User: The target is a bacterial YgiT-type zinc finger domain-containing protein.

Target sequence: MKCNLCGGQVVDREVSYTIEFKERLHIIEHVPARECLQCGERLYSPKTIEKIQKAIWQSRKPDRYIETPVIDYVSIG

Starting minibinder: MSEREKRFEELERVYEKLAKFASPGARAELAITLSFMRRALEAGDEDAFDNIAEFFPELARQHLEKILRRLLN

Predicted starting complex, target first:
Amino acid sequence: MKCNLCGGQVVDREVSYTIEFKERLHIIEHVPARECLQCGERLYSPKTIEKIQKAIWQSRKPDRYIETPVIDYVSIG
Amino acid sequence: MSEREKRFEELERVYEKLAKFASPGARAELAITLSFMRRALEAGDEDAFDNIAEFFPELARQHLEKILRRLLN
């Protein structure tokens, strides 16, 4: 299958969907997508888009949290 | 026209401007998000509409950054 943007190879795979919403970083793991191996273009089915977006905008309880470094600009001096 | 109808039309115009430069995947994602917003509007589901209307600009901004990165390289 060929990518409609760059002509590269497109494969089915599970990806992480990440977006900042209401000043919070949301990560949805293992999302089914078609992804171009050359340019990284992703295509989601309408059903997949509905599931992932509803989870974010309805504030679904997270399955787990991750630790990530946070640096306050003023602390850099 | 209601305030929510005006907001929807405003976001639809943002989509129309971005769609000229967006990848096929970006266009599809943005269009489907607008369709959820329209359904919420037609159903009178004000909470759903407001959440989606707040979400759409963030999604659009994310795709705009990808477009600019591509054009600058």
């Amino acid at each position: 299958m060929k990518c409609n943007l760059c002509g590269g190879q497109v494969v089915d795979r599970e990806v992480s969907y990440t977006i900042e919403f209401k000043e919070r970083l949301h990560i949805i793991e293992h999302v089914p997508a078609r992804e171009c191996l050359q340019c990284g273009e992703r295509l989601y089915s309408p059903k997949t888009i509905e599931k992932i977006q509803k989870a974010i905008w309805q504030s679904r309880k997270p399955d787990r949290y991750i630790e990530t470094p946070v640096i306050d600009y003023v602390s850099i001096g | 026209m209601s305030e929510r109808e005006k907001r929807f039309e405003e976001l639809e115009r943002v989509y129309e401007k971005l769609a000229k430069f967006a990848s096929p995947g970006a266009r599809a994602e943005l269009a489907i998000t607008l369709s959820f917003m329209r359904r919420a509007l037609e159903a009178g589901d004000e909470d759903a509409f407001d959440n989606i209307a707040e979400f759409f600009p963030e999604l659009a901004r994310q795709h705009l950054e990808k477009i600019l990165r591509r054009l600058l390289n």

Reply: Every structure and binding outcome here is a computed prediction, and none has been measured.

User: What does Glu29Leu do in the binder's second helix?

Reply: Predicted binding is reduced. Glu29 hydrogen-bonds to the target's Tyr17 and lies against that ring and Ile49. Leucine keeps target Ile49 and reaches Tyr44 and, through a backbone hydrogen bond, Gln53, but it loses Tyr17. A purely hydrophobic side chain seems a poor substitute, and the starting design remains the parent sequence.

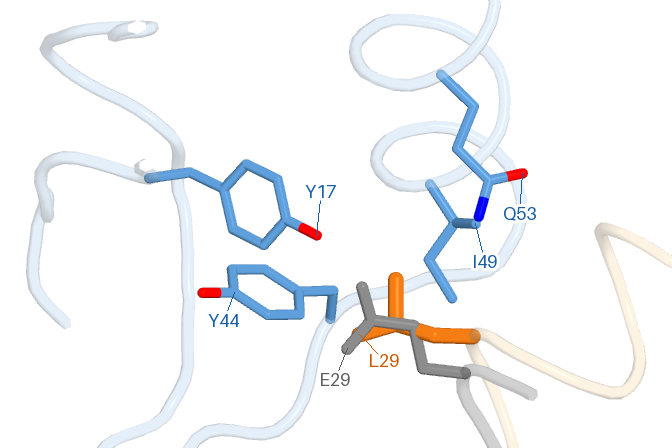
Glu29Leu near Tyr17, Tyr44, Ile49 and Gln53, with the old side chain gray, the new one orange and target residues blue. Throughout, dashed lines are the polar contacts of just the one model drawn; the text goes by what most predictions agree on, which may be fewer bonds.

User: And Glu29Arg?

Reply: This mutant is also predicted to bind worse. Arginine keeps the hydrogen bond to target Tyr17 and adds one to Gln53, but the binder's Gly25 and Leu59 lose their contacts with target Glu41 and Ile19. Bonding to the tyrosine is apparently not enough, and glutamate's length or charge may matter too. Glu29 stays.

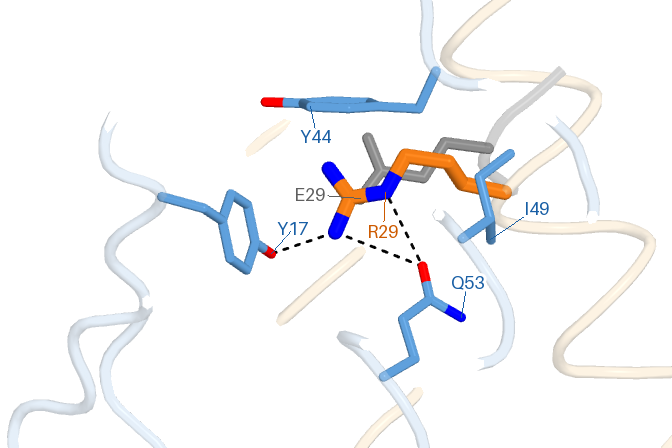
Glu29Arg with the target's Tyr17, Tyr44, Ile49 and Gln53.

User: What about Thr33Gln, a turn further along?

Reply: Predicted binding is greatly reduced, and the mutant cannot be placed reliably on the target. Thr33 sits against the target's Gln53 and hydrogen-bonds to it. A longer side chain may not suit that spacing, though there is no trustworthy structure to show it. Threonine is kept.

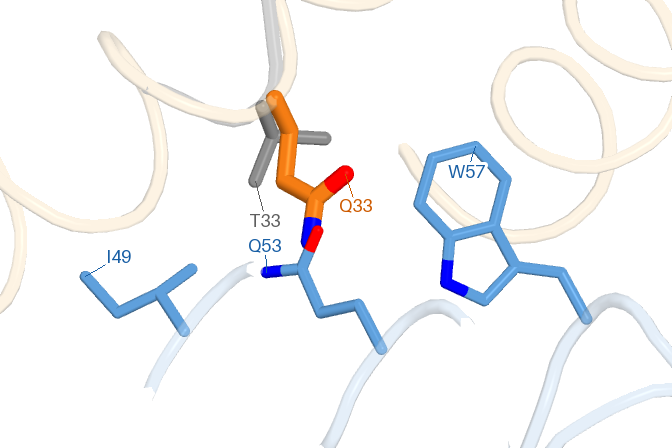
Thr33Gln laid onto the parent sequence's pose, beside target Ile49, Gln53 and Trp57.

User: How does Gly25Val fare, near the start of that helix?

Reply: It is predicted to bind far worse, again with no dependable arrangement of the complex. Gly25 makes a backbone hydrogen bond to Glu41 on a target strand. Such a close approach may leave no room for a branched side chain, so glycine remains.

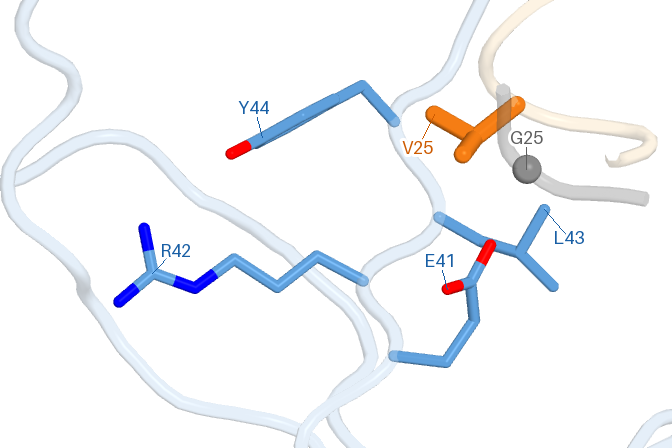
Gly25Val beside target Glu41, Arg42, Leu43 and Tyr44.

User: In the binder's third helix, what happens with Asn51Ala?

Reply: Predicted binding is essentially unchanged. Asn51 hydrogen-bonds to Lys22 in a target loop, whereas alanine only grazes target Phe21 and Trp57. That bond seems to contribute little, perhaps because water can satisfy both partners. The parent sequence keeps asparagine.

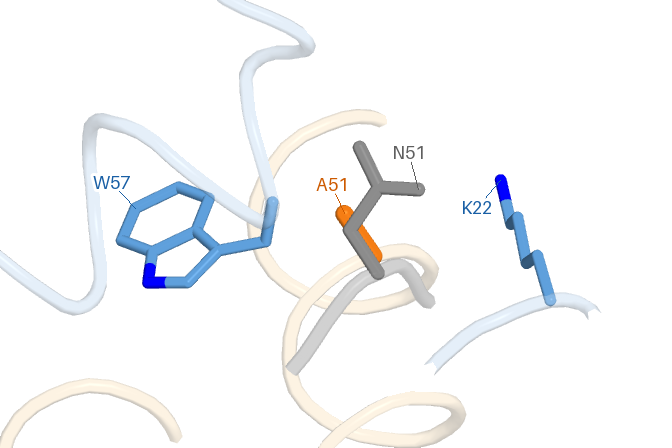
Asn51Ala with the target's Lys22 and Trp57.

User: What does Ala28Leu do in the second helix?

Reply: Predicted binding is improved. Alanine has no lasting contact with the target, while leucine reaches Pro46 and Ile49 on the target's helix, beside the binder's Ile32. Covering more of this hydrophobic patch probably explains the gain, which comes even though Gly25 loses its backbone bond to target Glu41. This mutant becomes the parent sequence.

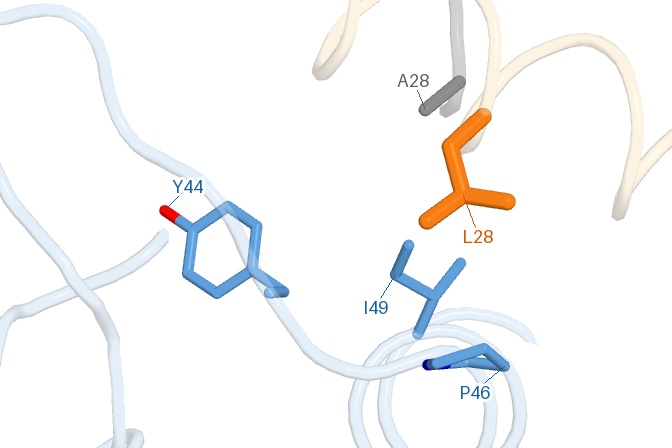
Ala28Leu with target Tyr44, Pro46 and Ile49.

User: What about Pro24Glu/Phe36Ser/Glu58Asp together?

Reply: The combination is predicted to bind better. At the start of the second helix, Pro24 only brushes the target, whereas Glu24 hydrogen-bonds to target Asn4 and rests against Leu43. Phe36 lies across target Glu50, Lys54 and Trp57, and the small serine keeps only Trp57. In the third helix, Glu58 skims target Ile19 and Glu20, while the shorter Asp58 meets Phe21.

The added hydrogen bond may help, as may drawing an acid back from target Glu20, but no mutation can be credited alone. All three enter the parent sequence.

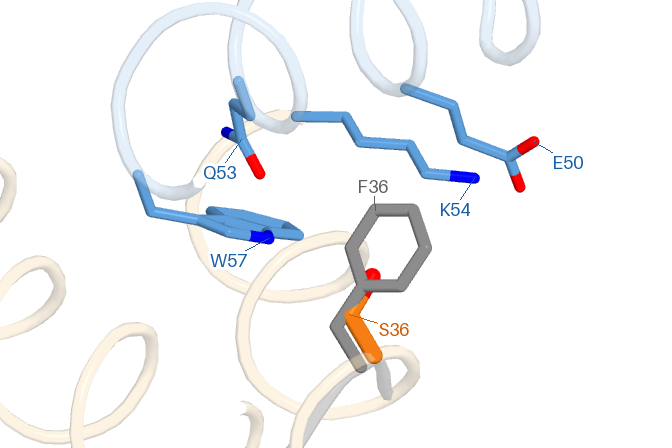
Phe36Ser with the target's Glu50, Gln53, Lys54 and Trp57.

User: How does Leu28Met/Ser36Leu/Ile52Val compare?

Reply: Predicted binding is sharply reduced. Met28 touches target Pro46 and Ile49 as leucine does, and Val52, in the third helix, keeps isoleucine's contact with target Trp57. Leu36 meets target Glu50 instead of Trp57, and the binder's Phe55 also loses Trp57. Poorer cover of that tryptophan could be responsible, but the mutations' effects cannot be separated. None is carried forward.

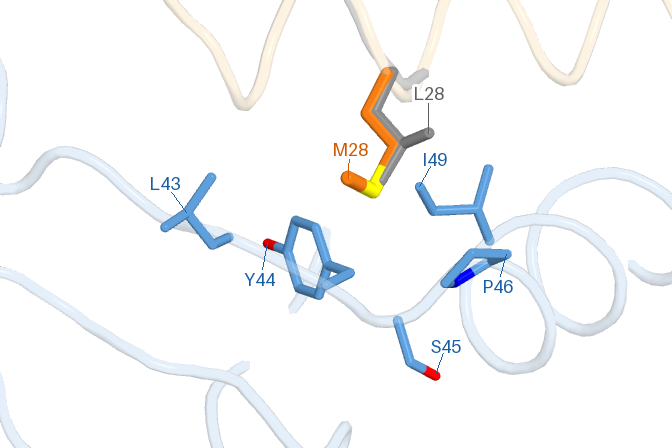
Leu28Met with target Leu43, Tyr44, Ser45, Pro46 and Ile49.

User: What does Glu29Trp do?

Reply: It is predicted to bind much worse. Tryptophan spreads over the target's Tyr17, Tyr44, Ile49, Ile52 and Gln53, but the hydrogen bonds to Tyr17 and Gln53 disappear. Taken with leucine and arginine, this suggests that the site prefers glutamate's particular size and acidic tip to broader contact. Glutamate is retained.

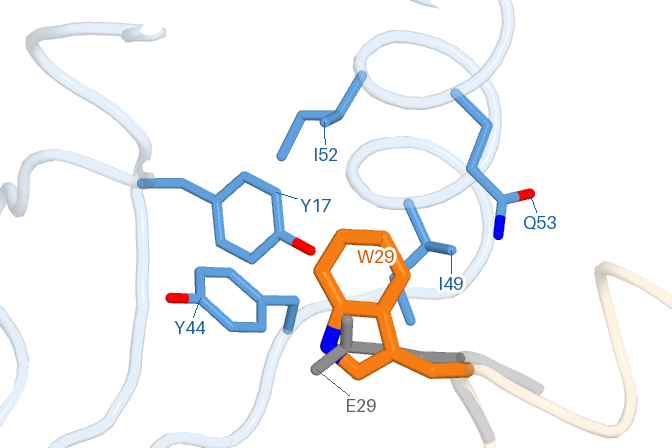
Glu29Trp among target Tyr17, Tyr44, Ile49, Ile52 and Gln53.

User: And Gly25Pro?

Reply: Predicted binding is greatly reduced. In this parent sequence, glycine only skims target Glu41, Arg42 and Leu43. Proline rests on Leu43, while the binder's Glu24 loses that residue and Glu29 loses target Tyr44. As with valine, extra bulk probably prevents a close approach to the strand. Gly25 stays.

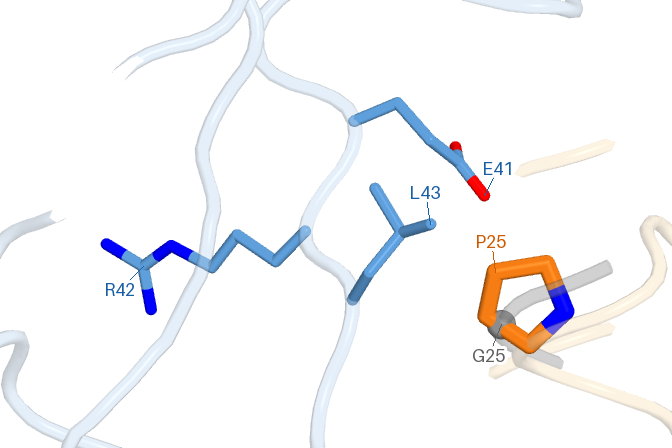
Gly25Pro beside the target's Glu41, Arg42 and Leu43.

User: What does Thr33Gln do in the current parent sequence?

Reply: Once more, the mutant is predicted to bind far worse. Glutamine keeps threonine's hydrogen bond to target Gln53 and adds one to Trp57, while the binder's Ser36 loses Trp57 and Asn51 loses target Lys22. A large drop in both backgrounds suggests that the position needs a short side chain, even when a longer one finds another partner. Thr33 remains.

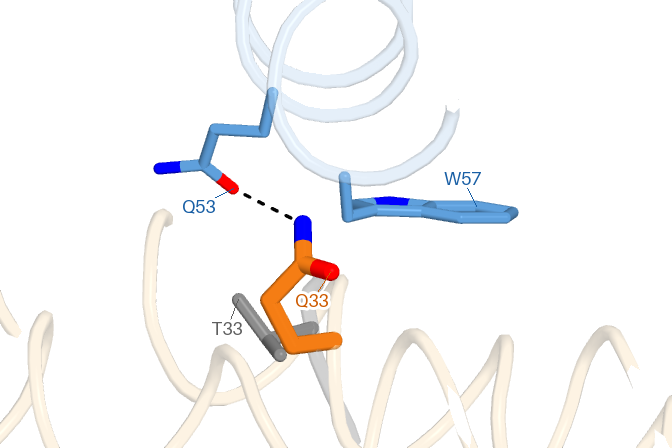
Thr33Gln with target Gln53 and Trp57.

User: How about Gln62His, in the third helix?

Reply: Predicted binding is about the same. Gln62 hydrogen-bonds to the backbone of target Thr18 and touches Ile19. Histidine keeps only the Ile19 contact, so the bond to this strand looks dispensable, although a new one from the binder's Asp58 to the backbone of target Lys22 may compensate. The mutation is not adopted.

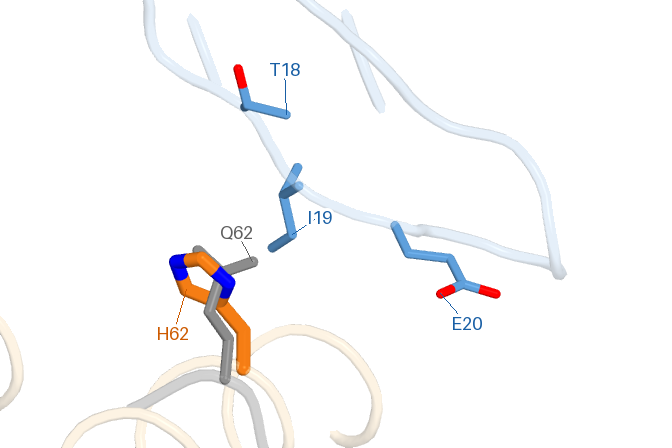
Gln62His beside the target's Thr18, Ile19 and Glu20.

User: What happens with Ser23Arg, in the loop before the second helix?

Reply: The mutant is predicted to bind worse. Ser23 touches target Leu5 and hydrogen-bonds to Glu41. Arginine reaches both and forms a salt bridge with Glu41, but the binder's Glu29 loses target Tyr44 and Asn51 loses Lys22. A compact hydroxyl may fit here better than a long, flexible side chain, even one of complementary charge. Serine stays.

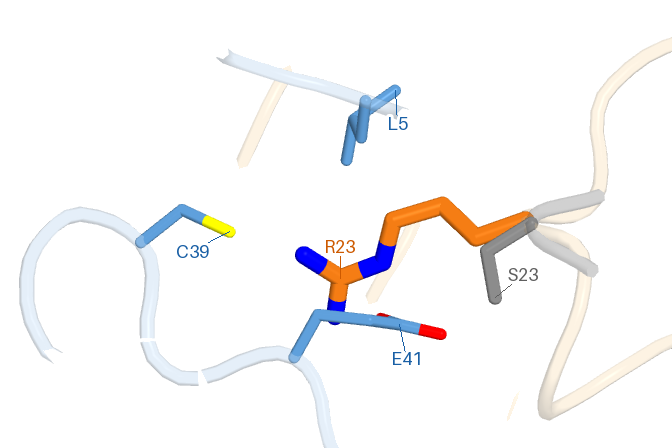
Ser23Arg with target Leu5, Cys39 and Glu41.

User: And Arg39Ala, further along the second helix?

Reply: Predicted binding is effectively unchanged. Arg39 has only a glancing contact with the target's Glu50, and alanine has no consistent contact at all. The arginine appears to add little at this edge of the interface, and the parent sequence stands.

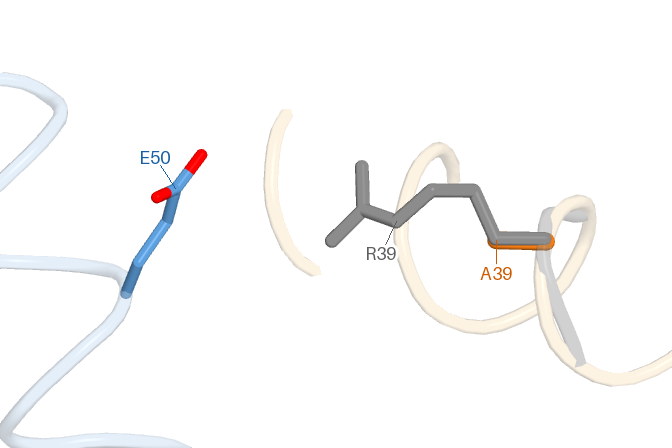
Arg39Ala near the target's Glu50.

User: What does Ser23Asp do?

Reply: It reduces predicted binding. Aspartate gives up serine's contact with target Leu5 and its hydrogen bond to Glu41, and puts a negative charge beside that glutamate. Repulsion is a likely factor, but since arginine also fares worse, the preference seems to be for a small, neutral hydrogen-bond donor. Ser23 is kept.

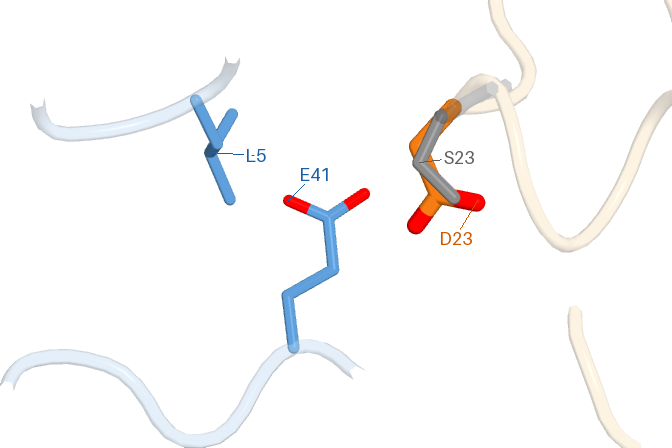
Ser23Asp with target Leu5 and Glu41.

User: How does Arg39Phe/Asn51Gly/Arg70Glu fare?

Reply: Predicted binding is strongly reduced. Phe39 makes no stable target contact, Gly51 loses the hydrogen bond to target Lys22, and Glu70, late in the third helix, loses arginine's contact with target Leu5. The binder's Ser36 and Phe55 also come away from target Trp57.

Alanine is tolerated at 39 and 51, so losing those original contacts is unlikely to be the whole cause. Glycine may destabilize the helix, or the charge reversal may hurt, but neither is tested alone. The parent sequence is retained.

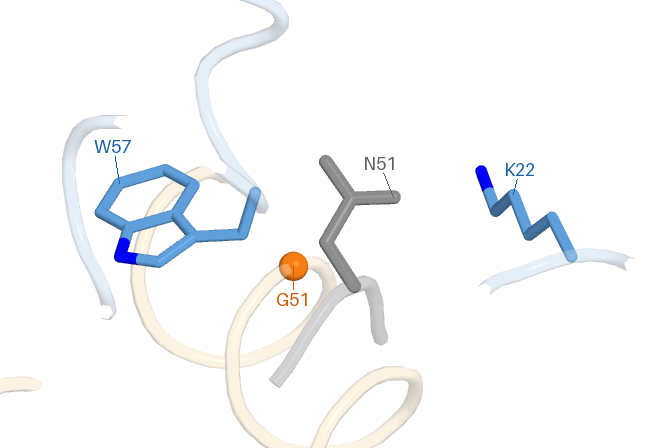
Asn51Gly with the target's Lys22 and Trp57.

User: What about Leu59Phe, in the third helix?

Reply: This mutant is predicted to bind much worse. Both leucine and phenylalanine lie against Ile19 on a target strand, and the small shifts in hydrogen bonding elsewhere do not explain the drop. The larger, rigid ring may simply fit the space poorly. Leu59 stays.

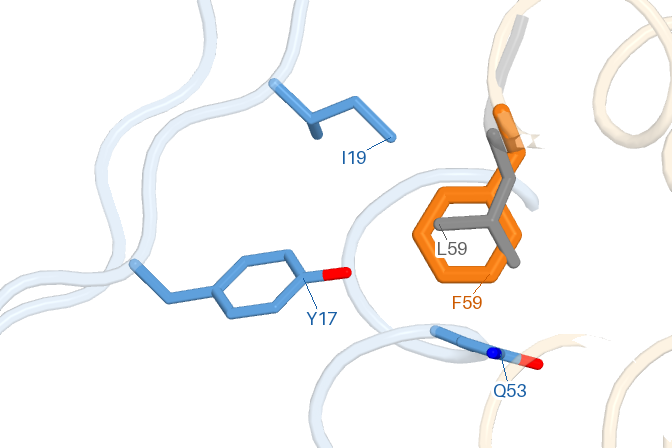
Leu59Phe with target Tyr17, Ile19 and Gln53.

User: And Leu72Asn, near the binder's C-terminus?

Reply: Predicted binding is improved. Neither leucine nor asparagine makes a lasting contact with the target, so any effect is presumably indirect. Elsewhere, the binder's Arg39 gains a salt bridge to target Glu50, and Asp58 bonds to the backbone of target Lys22 as Asn51 lets go of it. These shifts also occur in mutants predicted to bind worse, so they do not explain the gain. Asn72 joins the parent sequence.

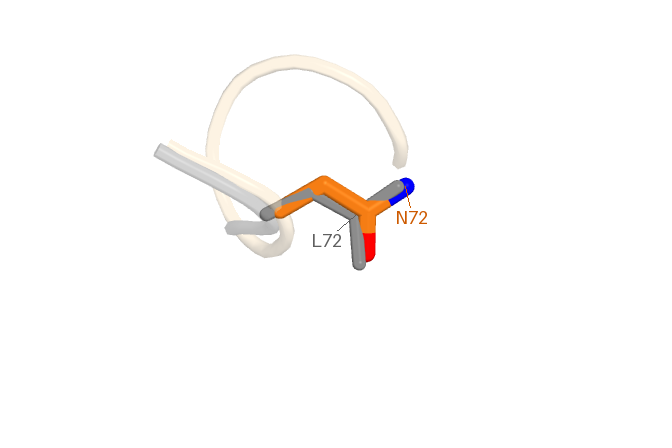
Leu72Asn, with no target residue close enough to be drawn.

User: Which design comes out best overall?

Reply: The one carrying Pro24Glu/Ala28Leu/Phe36Ser/Glu58Asp/Leu72Asn. It is predicted to bind far better than the starting design, and its interface is modelled with confidence.

Final sequence: MSEREKRFEELERVYEKLAKFASEGARLELAITLSSMRRALEAGDEDAFDNIAEFFPDLARQHLEKILRRLNN

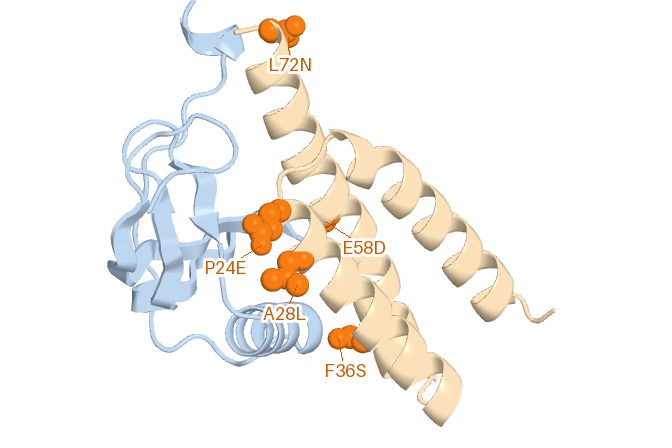
The whole final complex, with the target pale blue, the binder pale orange and side chains that differ from the start as orange spheres.

User: What does this target want from a binder?

Reply: The predictions favor hydrophobic cover for two areas. The binder's Leu28 and Ile32 sit over target Pro46 and Ile49, and leucine at 28 is the clearest gain traceable to a new contact. In the third helix, Ile52, Phe55 and Leu59 cover the surface formed by target Ile19, Phe21, Ile56 and Trp57, though of these only position 59 is varied alone.

Around them, the predictions favor closely fitted side chains in the binder: serine at 23 for target Glu41, glycine at 25 beside the same strand, glutamate at 29 for target Tyr17, and threonine at 33 for target Gln53. Glu24, Ser36 and Asp58 are supported only as a group, and Asn72 helps for reasons the contacts leave open. Positions 39, 51 and 62 tolerate the single mutations tried.

The changes to avoid are charge at 23, bulk at 25, a longer side chain at 33, an aromatic ring at 59, and hydrophobic or basic replacements at 29. Extra contacts at these positions do not translate into better predicted binding.